The starting design is an antibody Fv modelled against a largely helical site on an ANTAR domain-containing protein from Blastococcus.

Target sequence, possibly a single domain of the protein: MVDPTGASEDEVAQLRRELGMVTRQAAHLERALASNRRIGVAVGIVMERHKVTADDAFGVLVKLSMERNEKLRDVAERIVGTGELPRPG

Starting design: VH: QVQLVQSGGGLVQPGGSLRVSCAASGFTFTDNMMDWVRQAPGKGFEWVGRSKAKLLDYTTEYAASVRGRFTISRHTSEDLLYLELNTVKTEDTAVYFCARLELIFTPKDGTTMILDIWGQGTMVTVSS VL: DIQMTQSPSSVSASVGDRVIITCRASQGISDSLAWYQQKPGRAPRLLIYDADLLQSGVPSRFSGRGSGTEFTLTINSLQPEDFATYYCQQTRSLPYTFGGGTKVEIK

Structure prediction before any mutation:
């Protein structure tokens, strides 16, 4: 049976590196999409709770992220999960 | 262009005090949180404490090992960060680094914080 | 506090070798992990943040992987300037805590 690809060891190694790069990029994009949806919901909760614009609500989330040493995604998940804003630390 | 230049340090006796300084340039000092991290000779790193940004009223946090003995403060008009070491012990002997905590916006997480710029380090030796 | 365990403590390698360094957290830290390079008498240099994101100016031969409690730093083709000590750091919660370091030495 002849190898249908004809690829050398060097060519296989290069393709593996390229596949690894694409796989990592795809994983980043998937996480970003999920995070953006949850962050958007948290922004909406803050907007309604405090009657502020989306930009102001986002600023509240960023400040909480800095105060608590937490990623914005994690702040958003807690707000969405509880429906409540965390106390400043 | 962005840099942290440290000064102070040296030899101090147990129970004594000294101050380490960190001068910031090339960025808006008041917008960033600033950390102190130390490394004992031939050892790894230990986080010492944080001065938070102006948005958070420059409030501070400390590692348990130094709380009550060390004080972090700023001279904001001169872009200076200070670490005051009081009631020092021999286990405080280390190279002390100041570092900038930078807020990075990322698609996957919204925000993340990194220690991206470090000072050159200041040796503090606590010895009789 | 989150304990960070790093292995190996040292590795002897030649230029061109692939070096893998492992870091383990005592509890889940998601992807909140950074890798640093430190040369003697110098400040640490940030290489990787959030487990797998390359800091600006860091060569692409450095890569990170992992999530949860298990993380690796890979140097794909070791260069002469890569002989240094490498540290992992969790960024999940304060106090920040660091691994004990891995010294990469020339064979």
């Amino acid at each position: 049976m002849v190898d249908p690809t004809g690829a050398s060891e060097d060519e296989v190694a290069q393709l593996r590196r390229e596949l690894g790069m694409v796989t990592r990029q795809a994983a980043h994009l998937e996480r970003a999409l999920a995070s953006n949806r949850r962050i958007g919901v948290a922004v909406g909760i803050v907007m309604e709770r405090h009657k502020v614009t989306a930009d102001d609500a986002f600023g509240v989330l960023v400040k909480l992220s800095m105060e608590r040493n937490e990623k914005l995604r994690d702040v958003a998940e807690r707000i969405v999960g509880t429906g409540e804003l965390p106390r400043p630390g | 262009q962005v840099q942290l230049v440290q000064s102070g340090g040296g030899l101090v006796q147990p129970g004594g005090s000294l101050r380490v300084s960190c001068a910031a340039s090339g960025f808006t000092f008041t917008d960033n949180m600033m950390d102190w991290v130390r490394q004992a000779p031939g050892k790894g790193f230990e986080w010492v404490g944080r001065s938070k940004a102006k948005l958070l009223d420059y409030t501070t946090e400390y590692a348990a090992s130094v709380r009550g003995r060390f004080t972090i403060s700023r001279h904001t008009s001169e872009d200076l960060l200070y670490l005051e070491l009081n009631t020092v012990k021999t286990e405080d002997t280390a190279v002390y680094f100041c570092a900038r905590l930078e807020l990075i916006f990322t698609p996957k997480d919204g925000t993340t914080m990194i220690l991206d710029i470090w000072g050159q380090g200041t040796m503090v030796t606590v010895s009789s | 506090d989150i304990q960070m365990t790093q292995s190996p403590s040292s590795v002897s390698a030649s230029v061109g070798d692939r070096v893998i360094i492992t870091c383990r957290a005592s509890q889940g830290i998601s992807d909140s992990l950074a890798w640093y390079q430190q040369k003697p008498g110098r400040a640490p240099r940030l290489l990787i943040y959030d487990a797998d994101l390359l800091q600006s100016g860091v060569p692409s031969r450095f890569s990170g992987r992992g999530s949860g409690t298990e993380f690796t730093l890979t140097i794909n083709s070791l260069q002469p300037e890569d002989f240094a000590t490498y540290y992992c750091q969790q960024t999940r919660s304060l106090p920040y805590t660091f691994g004990g370091g891995t010294k990469v030495e020339i064979k």

Binder residues carry the prefix H: or L: for the heavy or light chain, and target residues have none. Numbering is sequential along each chain and follows no antibody scheme. All structures and effects are computed, and none has been measured.

CDR-H1 and CDR-H2 lie against the helix bearing Lys63, Met66 and Glu67, while CDR-H3 reaches Phe58, Ser65, Leu72 and Arg73. In the target loop between the helices, Asn69 hydrogen-bonds with H:Arg50 and L:Tyr96. The light chain also forms salt bridges with Lys71 and Asp74. Each design is made from, and compared with, the best so far, called the template.

## Design 1

Consider H:Leu103Val + H:Asp109Asn, both in CDR-H3. The leucine only grazes Val62 and Met66, while the aspartate forms salt bridges with Lys71 and Arg73 and a backbone hydrogen bond with Arg73. The pair improves predicted binding and becomes the template.

The valine rests against Met66. The asparagine loses the salt bridges but keeps the backbone bond and contact with Lys71, and H:Thr111 gains a backbone-to-backbone bond with Leu72. Closer fit may outweigh charge pairing here, although neither mutation can be credited alone.

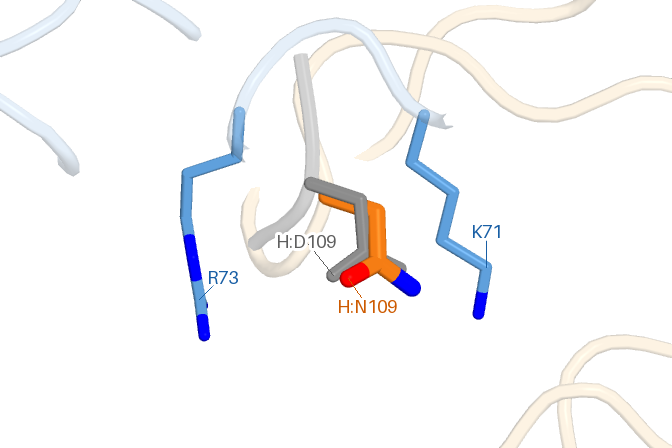
H:Asp109Asn beside Lys71 and Arg73, with the old side chain gray, the new one orange and target residues blue. These views use one predicted model apiece and draw its polar contacts as dashes; the text counts only contacts that most of the models share.

## Design 2

H:Leu55Asp + H:Thr111Asn replaces a CDR-H2 leucine touching Lys63 and a CDR-H3 threonine that lies against Leu72 and bonds to its backbone. Against the template, the pair is predicted to make a far poorer binder.

The variant cannot be placed reliably on the target, so its contacts are unknown. Putting more polar groups at two packing sites is a possible cause.

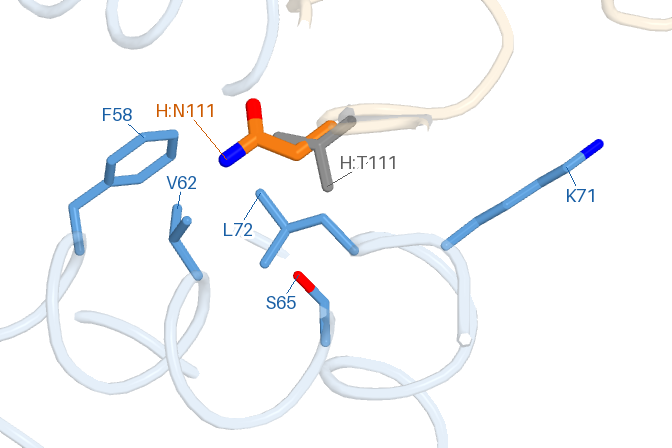
H:Thr111Asn overlaid on the template's pose, near Phe58, Val62, Ser65, Lys71 and Leu72.

## Design 3

H:Arg50Thr + H:Phe105Gly alters the CDR-H2 arginine bonded to Asn69 and the CDR-H3 ring that meets Phe58. Predicted affinity is greatly diminished versus the template.

Again, no dependable binding geometry emerges. Threonine is probably too short to reach Asn69 and glycine offers Phe58 no side chain, but the two costs cannot be separated.

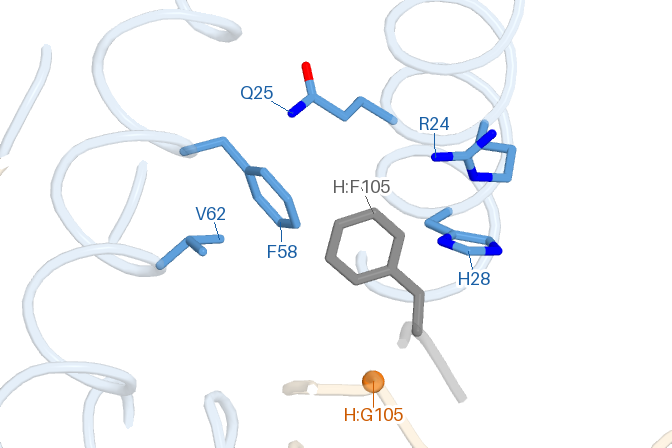
H:Phe105Gly overlaid on the template's pose, near Arg24, Gln25, His28, Phe58 and Val62.

## Design 4

Consider H:Met113Phe, at a CDR-H3 position in contact with Met66 and Asn69. It improves modelled binding and is carried into the template.

The ring keeps both contacts and extends to Ser65 and Glu70. H:Thr111 trades its backbone-to-backbone bond with Leu72 for a hydrogen bond to Ser65, and H:Lys108 comes near the similarly charged Arg73. The gain belongs to this single mutation, probably because a broad, rigid ring covers the end of the helix better than flexible methionine.

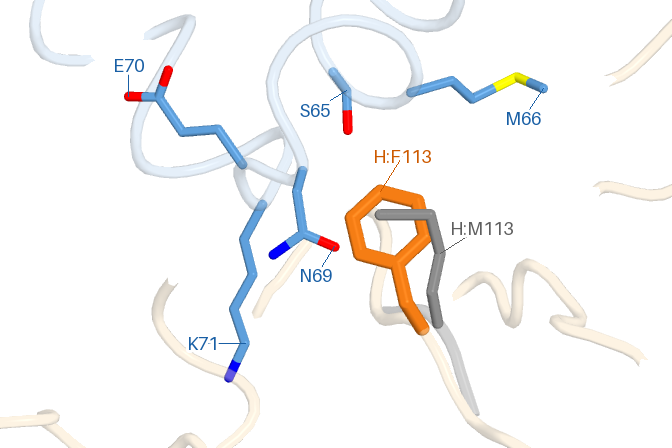
H:Met113Phe with Ser65, Met66, Asn69, Glu70 and Lys71.

## Design 5

H:Leu55His + H:Gly110Ile changes the leucine now lying against Lys63 and Met66 and a CDR-H3 glycine that skims Ile39 and Leu72. Relative to the template, the result is expected to be a much poorer binder.

The isoleucine reaches Ala32, Phe58 and Leu72, but H:Phe105 leaves Phe58 for Gln25. The histidine only brushes Met66, and H:Leu56 loses that residue. The added bulk may displace H:Phe105 while CDR-H2 loosens, so that new contacts come at the expense of established ones.

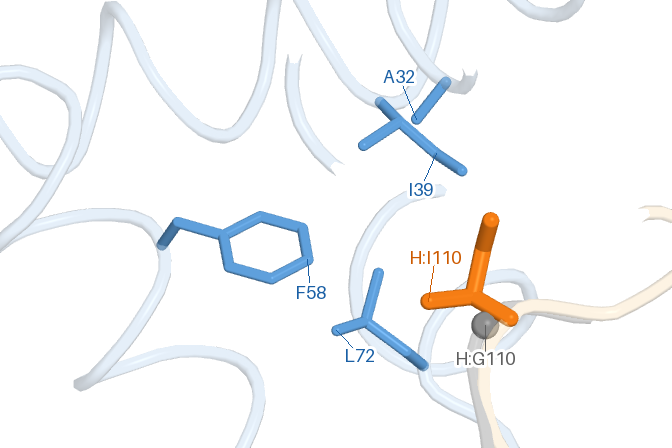
H:Gly110Ile with Ala32, Ile39, Phe58 and Leu72.

## Design 6

H:Leu55Lys + H:Asn109Gly replaces the same leucine, along with the asparagine that touches Lys71 and pairs with the backbone of Leu72 and Arg73. Computed affinity is diminished versus the template.

The lysine keeps Met66 but not Lys63, perhaps through charge repulsion. The glycine has only a faint contact with Asn36, while H:Val103 loses Met66 and L:Ser32 loses a hydrogen bond to Lys71. Backbone bonds need no side chain, but glycine may leave the loop too flexible to hold them.

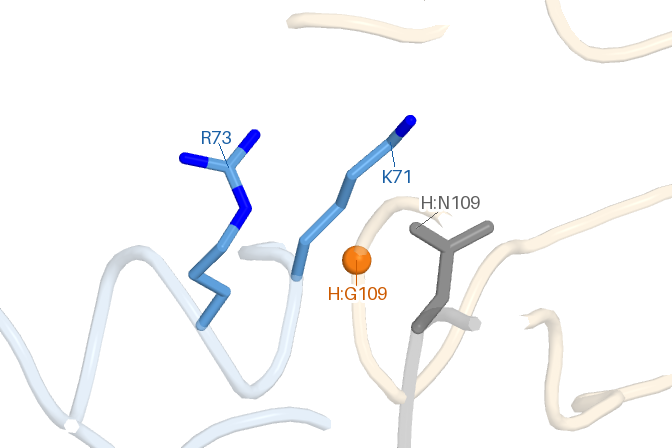
H:Asn109Gly with Lys71 and Arg73.

## Design 7

Consider H:Pro107Ala + H:Phe113Met, which removes a CDR-H3 proline resting on Ala32 and the ring covering Ser65, Met66, Asn69 and Glu70. The pair worsens predicted binding.

The methionine reaches only Met66 and Asn69, and the alanine just grazes Ser35. Hydrogen bonds along the loop rearrange, with both gains and losses. Reversing design 4 probably explains at least part of the decline, leaving the alanine's share uncertain.

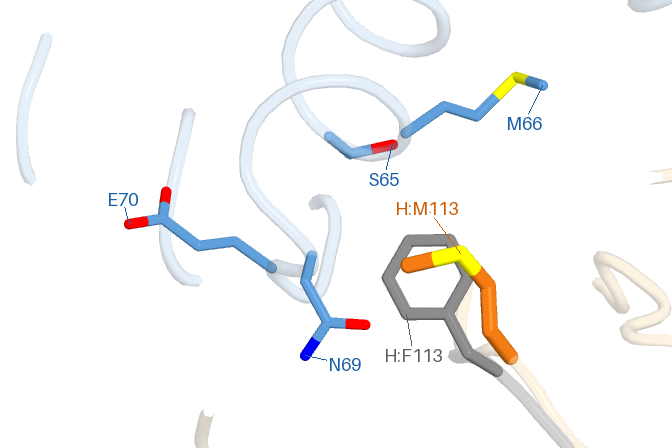
H:Phe113Met with Ser65, Met66, Asn69 and Glu70.

## Design 8

H:Pro107Tyr changes only the proline on Ala32. Against the template, it is predicted to leave the Fv a poorer binder.

The tyrosine keeps Ala32 and adds Asn36, and the charge of H:Lys108 is no longer close to Arg73. These contacts do not explain the loss. Proline may matter because it restricts the backbone and helps set the shape of the loop.

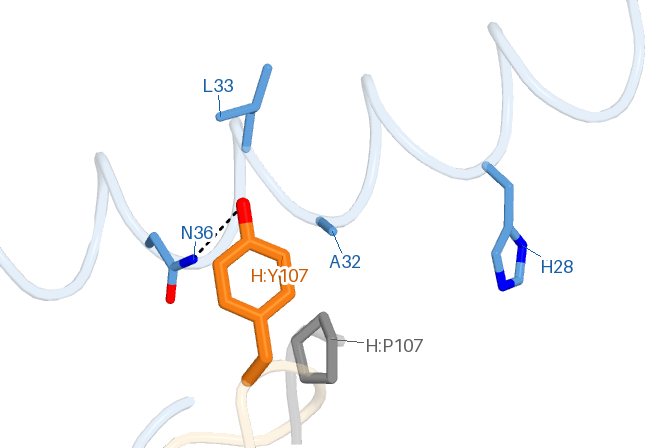
H:Pro107Tyr with His28, Ala32, Leu33 and Asn36.

## Design 9

H:Phe113Tyr adds a hydroxyl to the ring that spans Ser65, Met66, Asn69 and Glu70. Modelled affinity falls below that of the template.

The tyrosine hydrogen-bonds to Ser65 and the Met66 backbone but no longer lies against Asn69 or Glu70, and H:Val103 loses Met66. Accommodating the hydroxyl seems to cost more in packing than the new bonds return.

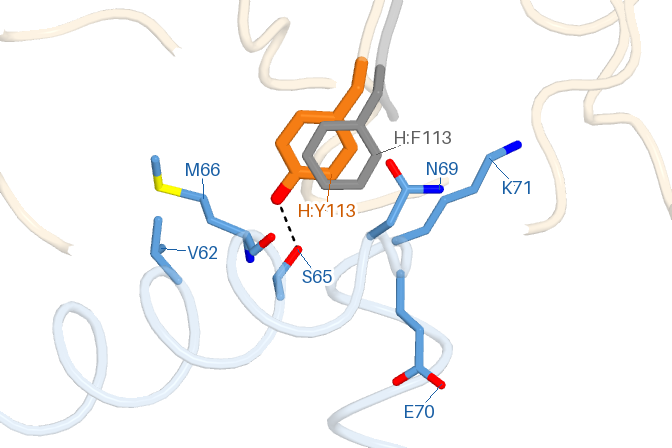
H:Phe113Tyr with Val62, Ser65, Met66, Asn69, Glu70 and Lys71.

## Design 10

Consider H:Phe105Tyr + H:Pro107Asn, where the phenylalanine contacts Phe58 and Val62 and the proline contacts Ala32. The pair greatly worsens computed binding.

The tyrosine retains Phe58 but loses Val62, and the asparagine makes only marginal contact with Ala32, Ser35 and Asn36. L:Tyr96 also loses its packing against Asn69. A hydroxyl at a nonpolar patch may compound the loss of proline's rigidity.

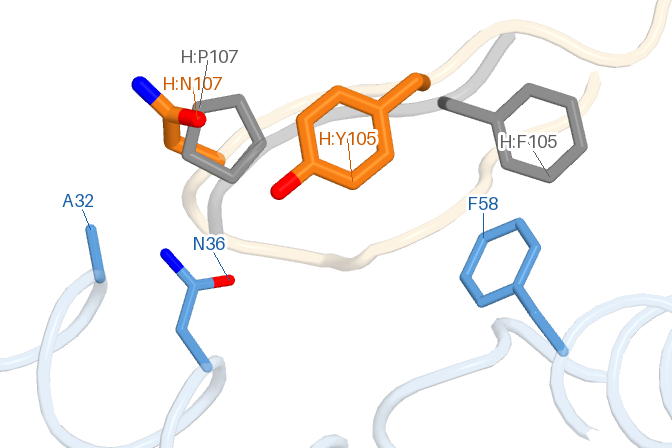
H:Phe105Tyr + H:Pro107Asn with Ala32, Asn36 and Phe58.

## Design 11

H:Lys108Arg + L:Leu33Val alters a CDR-H3 lysine that has a backbone hydrogen bond to Ser35 and sits near the positive Arg73. The CDR-L1 leucine has no lasting target contact. Against the template, the pair is predicted to make a better binder, and both mutations are carried forward.

The arginine makes a backbone hydrogen bond to Arg73, and the close approach of like charges disappears. Since arginine is also positive, any benefit probably comes from placement. An indirect contribution from L:Val33, which remains out of steady contact, cannot be excluded.

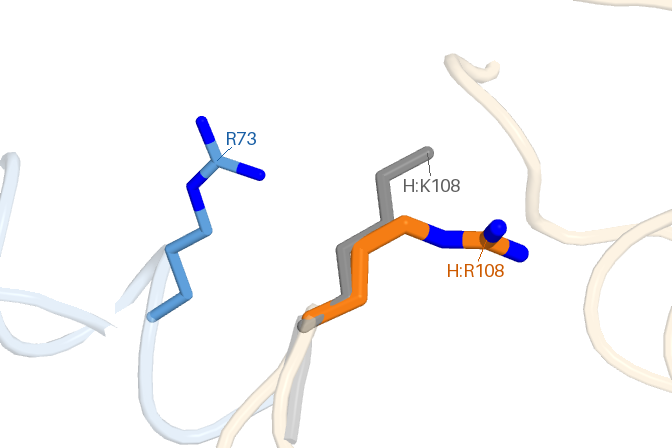
H:Lys108Arg with Arg73.

## Design 12

H:Arg108Ser + H:Asn109Trp replaces the arginine bonded to Arg73 and the asparagine that meets Lys71 and the backbone of Leu72 and Arg73. Expected affinity is diminished versus the template.

The serine bonds through the backbone to Ser35 instead. The tryptophan preserves the asparagine's interactions and adds packing against Arg73. Losing the bond from position 108 to Arg73 may be responsible, but so may the bulk of the indole.

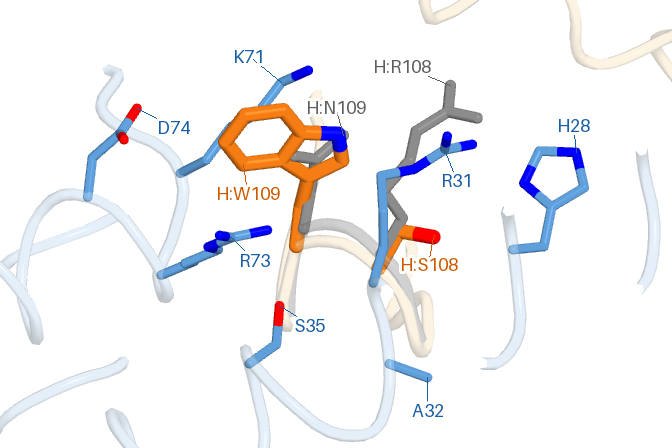
H:Arg108Ser + H:Asn109Trp with target residues including Ser35, Lys71, Arg73 and Asp74.

## Design 13

Consider H:Phe105His + L:Ser32Gln. The phenylalanine now contacts His28, Phe58 and Val62, and the CDR-L1 serine hydrogen-bonds to Lys71. Predicted binding becomes far worse.

The histidine makes no persistent contact. The glutamine lies against Lys71, which gains hydrogen bonds from H:Asn109 and L:Ser30 but loses its salt bridge with L:Asp50. A smaller, more polar ring probably suits the Phe58 patch poorly, and the rearrangement around Lys71 may add to the cost.

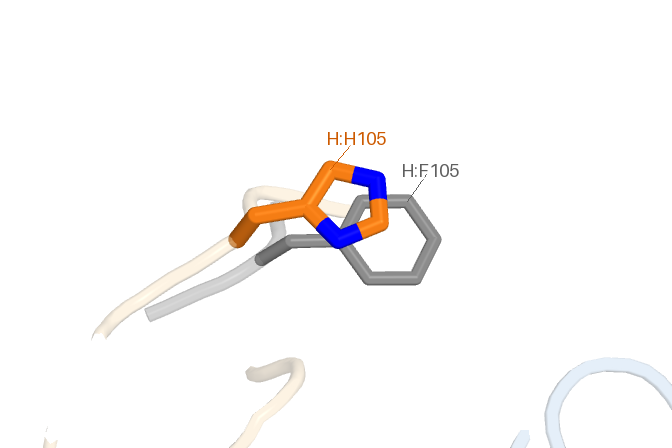
H:Phe105His, with no target residue close enough to be drawn.

## Design 14

L:Thr91Ser removes a methyl group from a CDR-L3 residue in slight contact with Asn69. It is predicted to leave binding about unchanged, and the template stays as it is.

The serine gains a backbone hydrogen bond to Asn69. That residue already has hydrogen-bonding partners, so another may add little.

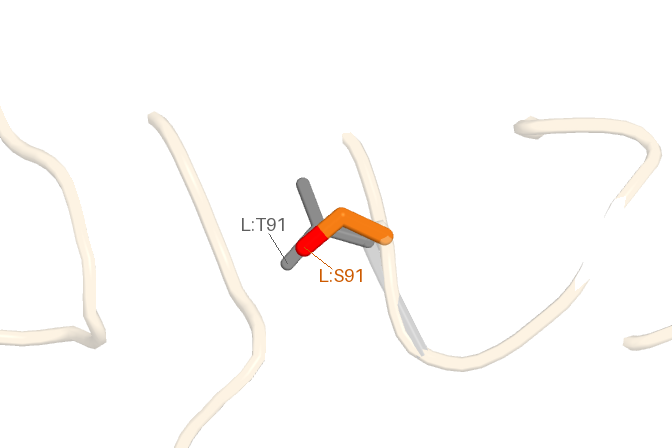
L:Thr91Ser, with no target residue near enough to appear.

## Design 15

H:Phe113Gly + L:Tyr96Thr removes the ring over Ser65, Met66, Asn69 and Glu70, together with the CDR-L3 tyrosine that both touches and hydrogen-bonds to Asn69. Computed affinity is greatly diminished versus the template.

Neither new residue holds a stable contact, and the Fv shifts on the target. The two rings probably brace the Asn69 region together, although their separate contributions are unresolved.

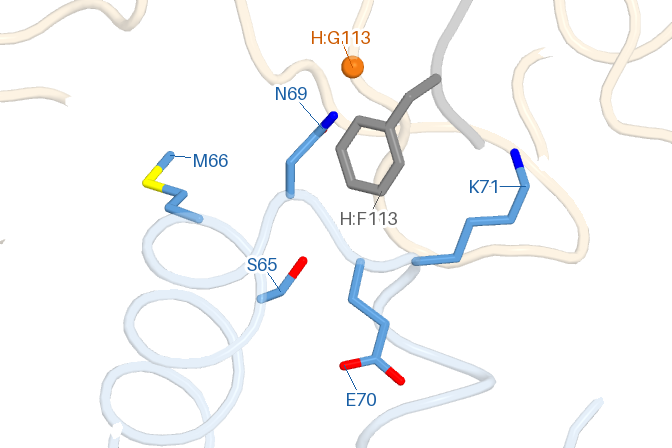
H:Phe113Gly with Ser65, Met66, Asn69, Glu70 and Lys71.

## Final design and target preferences

Design 11 is the best overall, carrying H:Leu103Val + H:Lys108Arg + H:Asp109Asn + H:Met113Phe + L:Leu33Val. It is predicted to bind far better than the starting design, with moderate confidence in the modelled interface.

Final design: VH: QVQLVQSGGGLVQPGGSLRVSCAASGFTFTDNMMDWVRQAPGKGFEWVGRSKAKLLDYTTEYAASVRGRFTISRHTSEDLLYLELNTVKTEDTAVYFCARLEVIFTPRNGTTFILDIWGQGTMVTVSS VL: DIQMTQSPSSVSASVGDRVIITCRASQGISDSVAWYQQKPGRAPRLLIYDADLLQSGVPSRFSGRGSGTEFTLTINSLQPEDFATYYCQQTRSLPYTFGGGTKVEIK

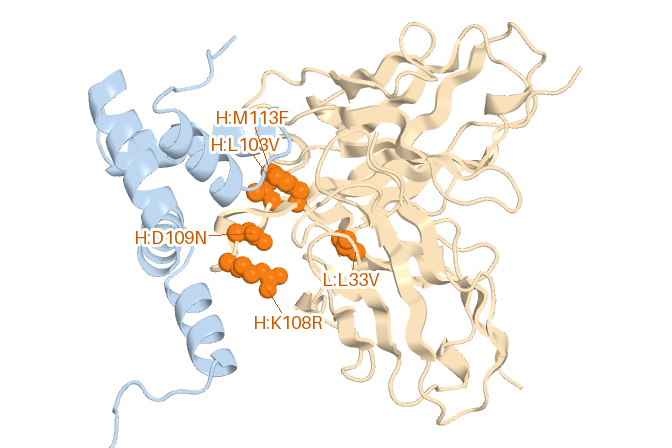
The final complex, with the target pale blue, the binder pale orange and side chains that differ from the start as orange spheres.

The predictions favor nonpolar coverage of the helix from Phe58 to Met66. The clearest case is H:Phe113, which outperforms both methionine and tyrosine in single mutations. Paired mutations suggest, less firmly, keeping H:Phe105 against His28, Phe58 and Val62, and the aliphatic H:Val103 and H:Leu55 against Met66.

They also favor a CDR-H3 shaped to bond with the backbone of Leu72 and Arg73, with a rigid H:Pro107 followed by H:Arg108, a neutral H:Asn109, and the small H:Gly110 and H:Thr111. Of these, only the proline is tested alone. The best design retains H:Arg50 and L:Tyr96 as hydrogen-bonding partners for Asn69, the acidic L:Asp31 and L:Asp50 for Lys71, and the basic L:Arg92 for Asp74, although these last three are never varied.

The predictions disfavor designs that put polar groups at the nonpolar contacts, replace contacting side chains with glycine, or add bulky residues at heavy-chain positions 107, 109 or 110. An extra hydrogen bond or contact is not expected to help when it displaces existing packing.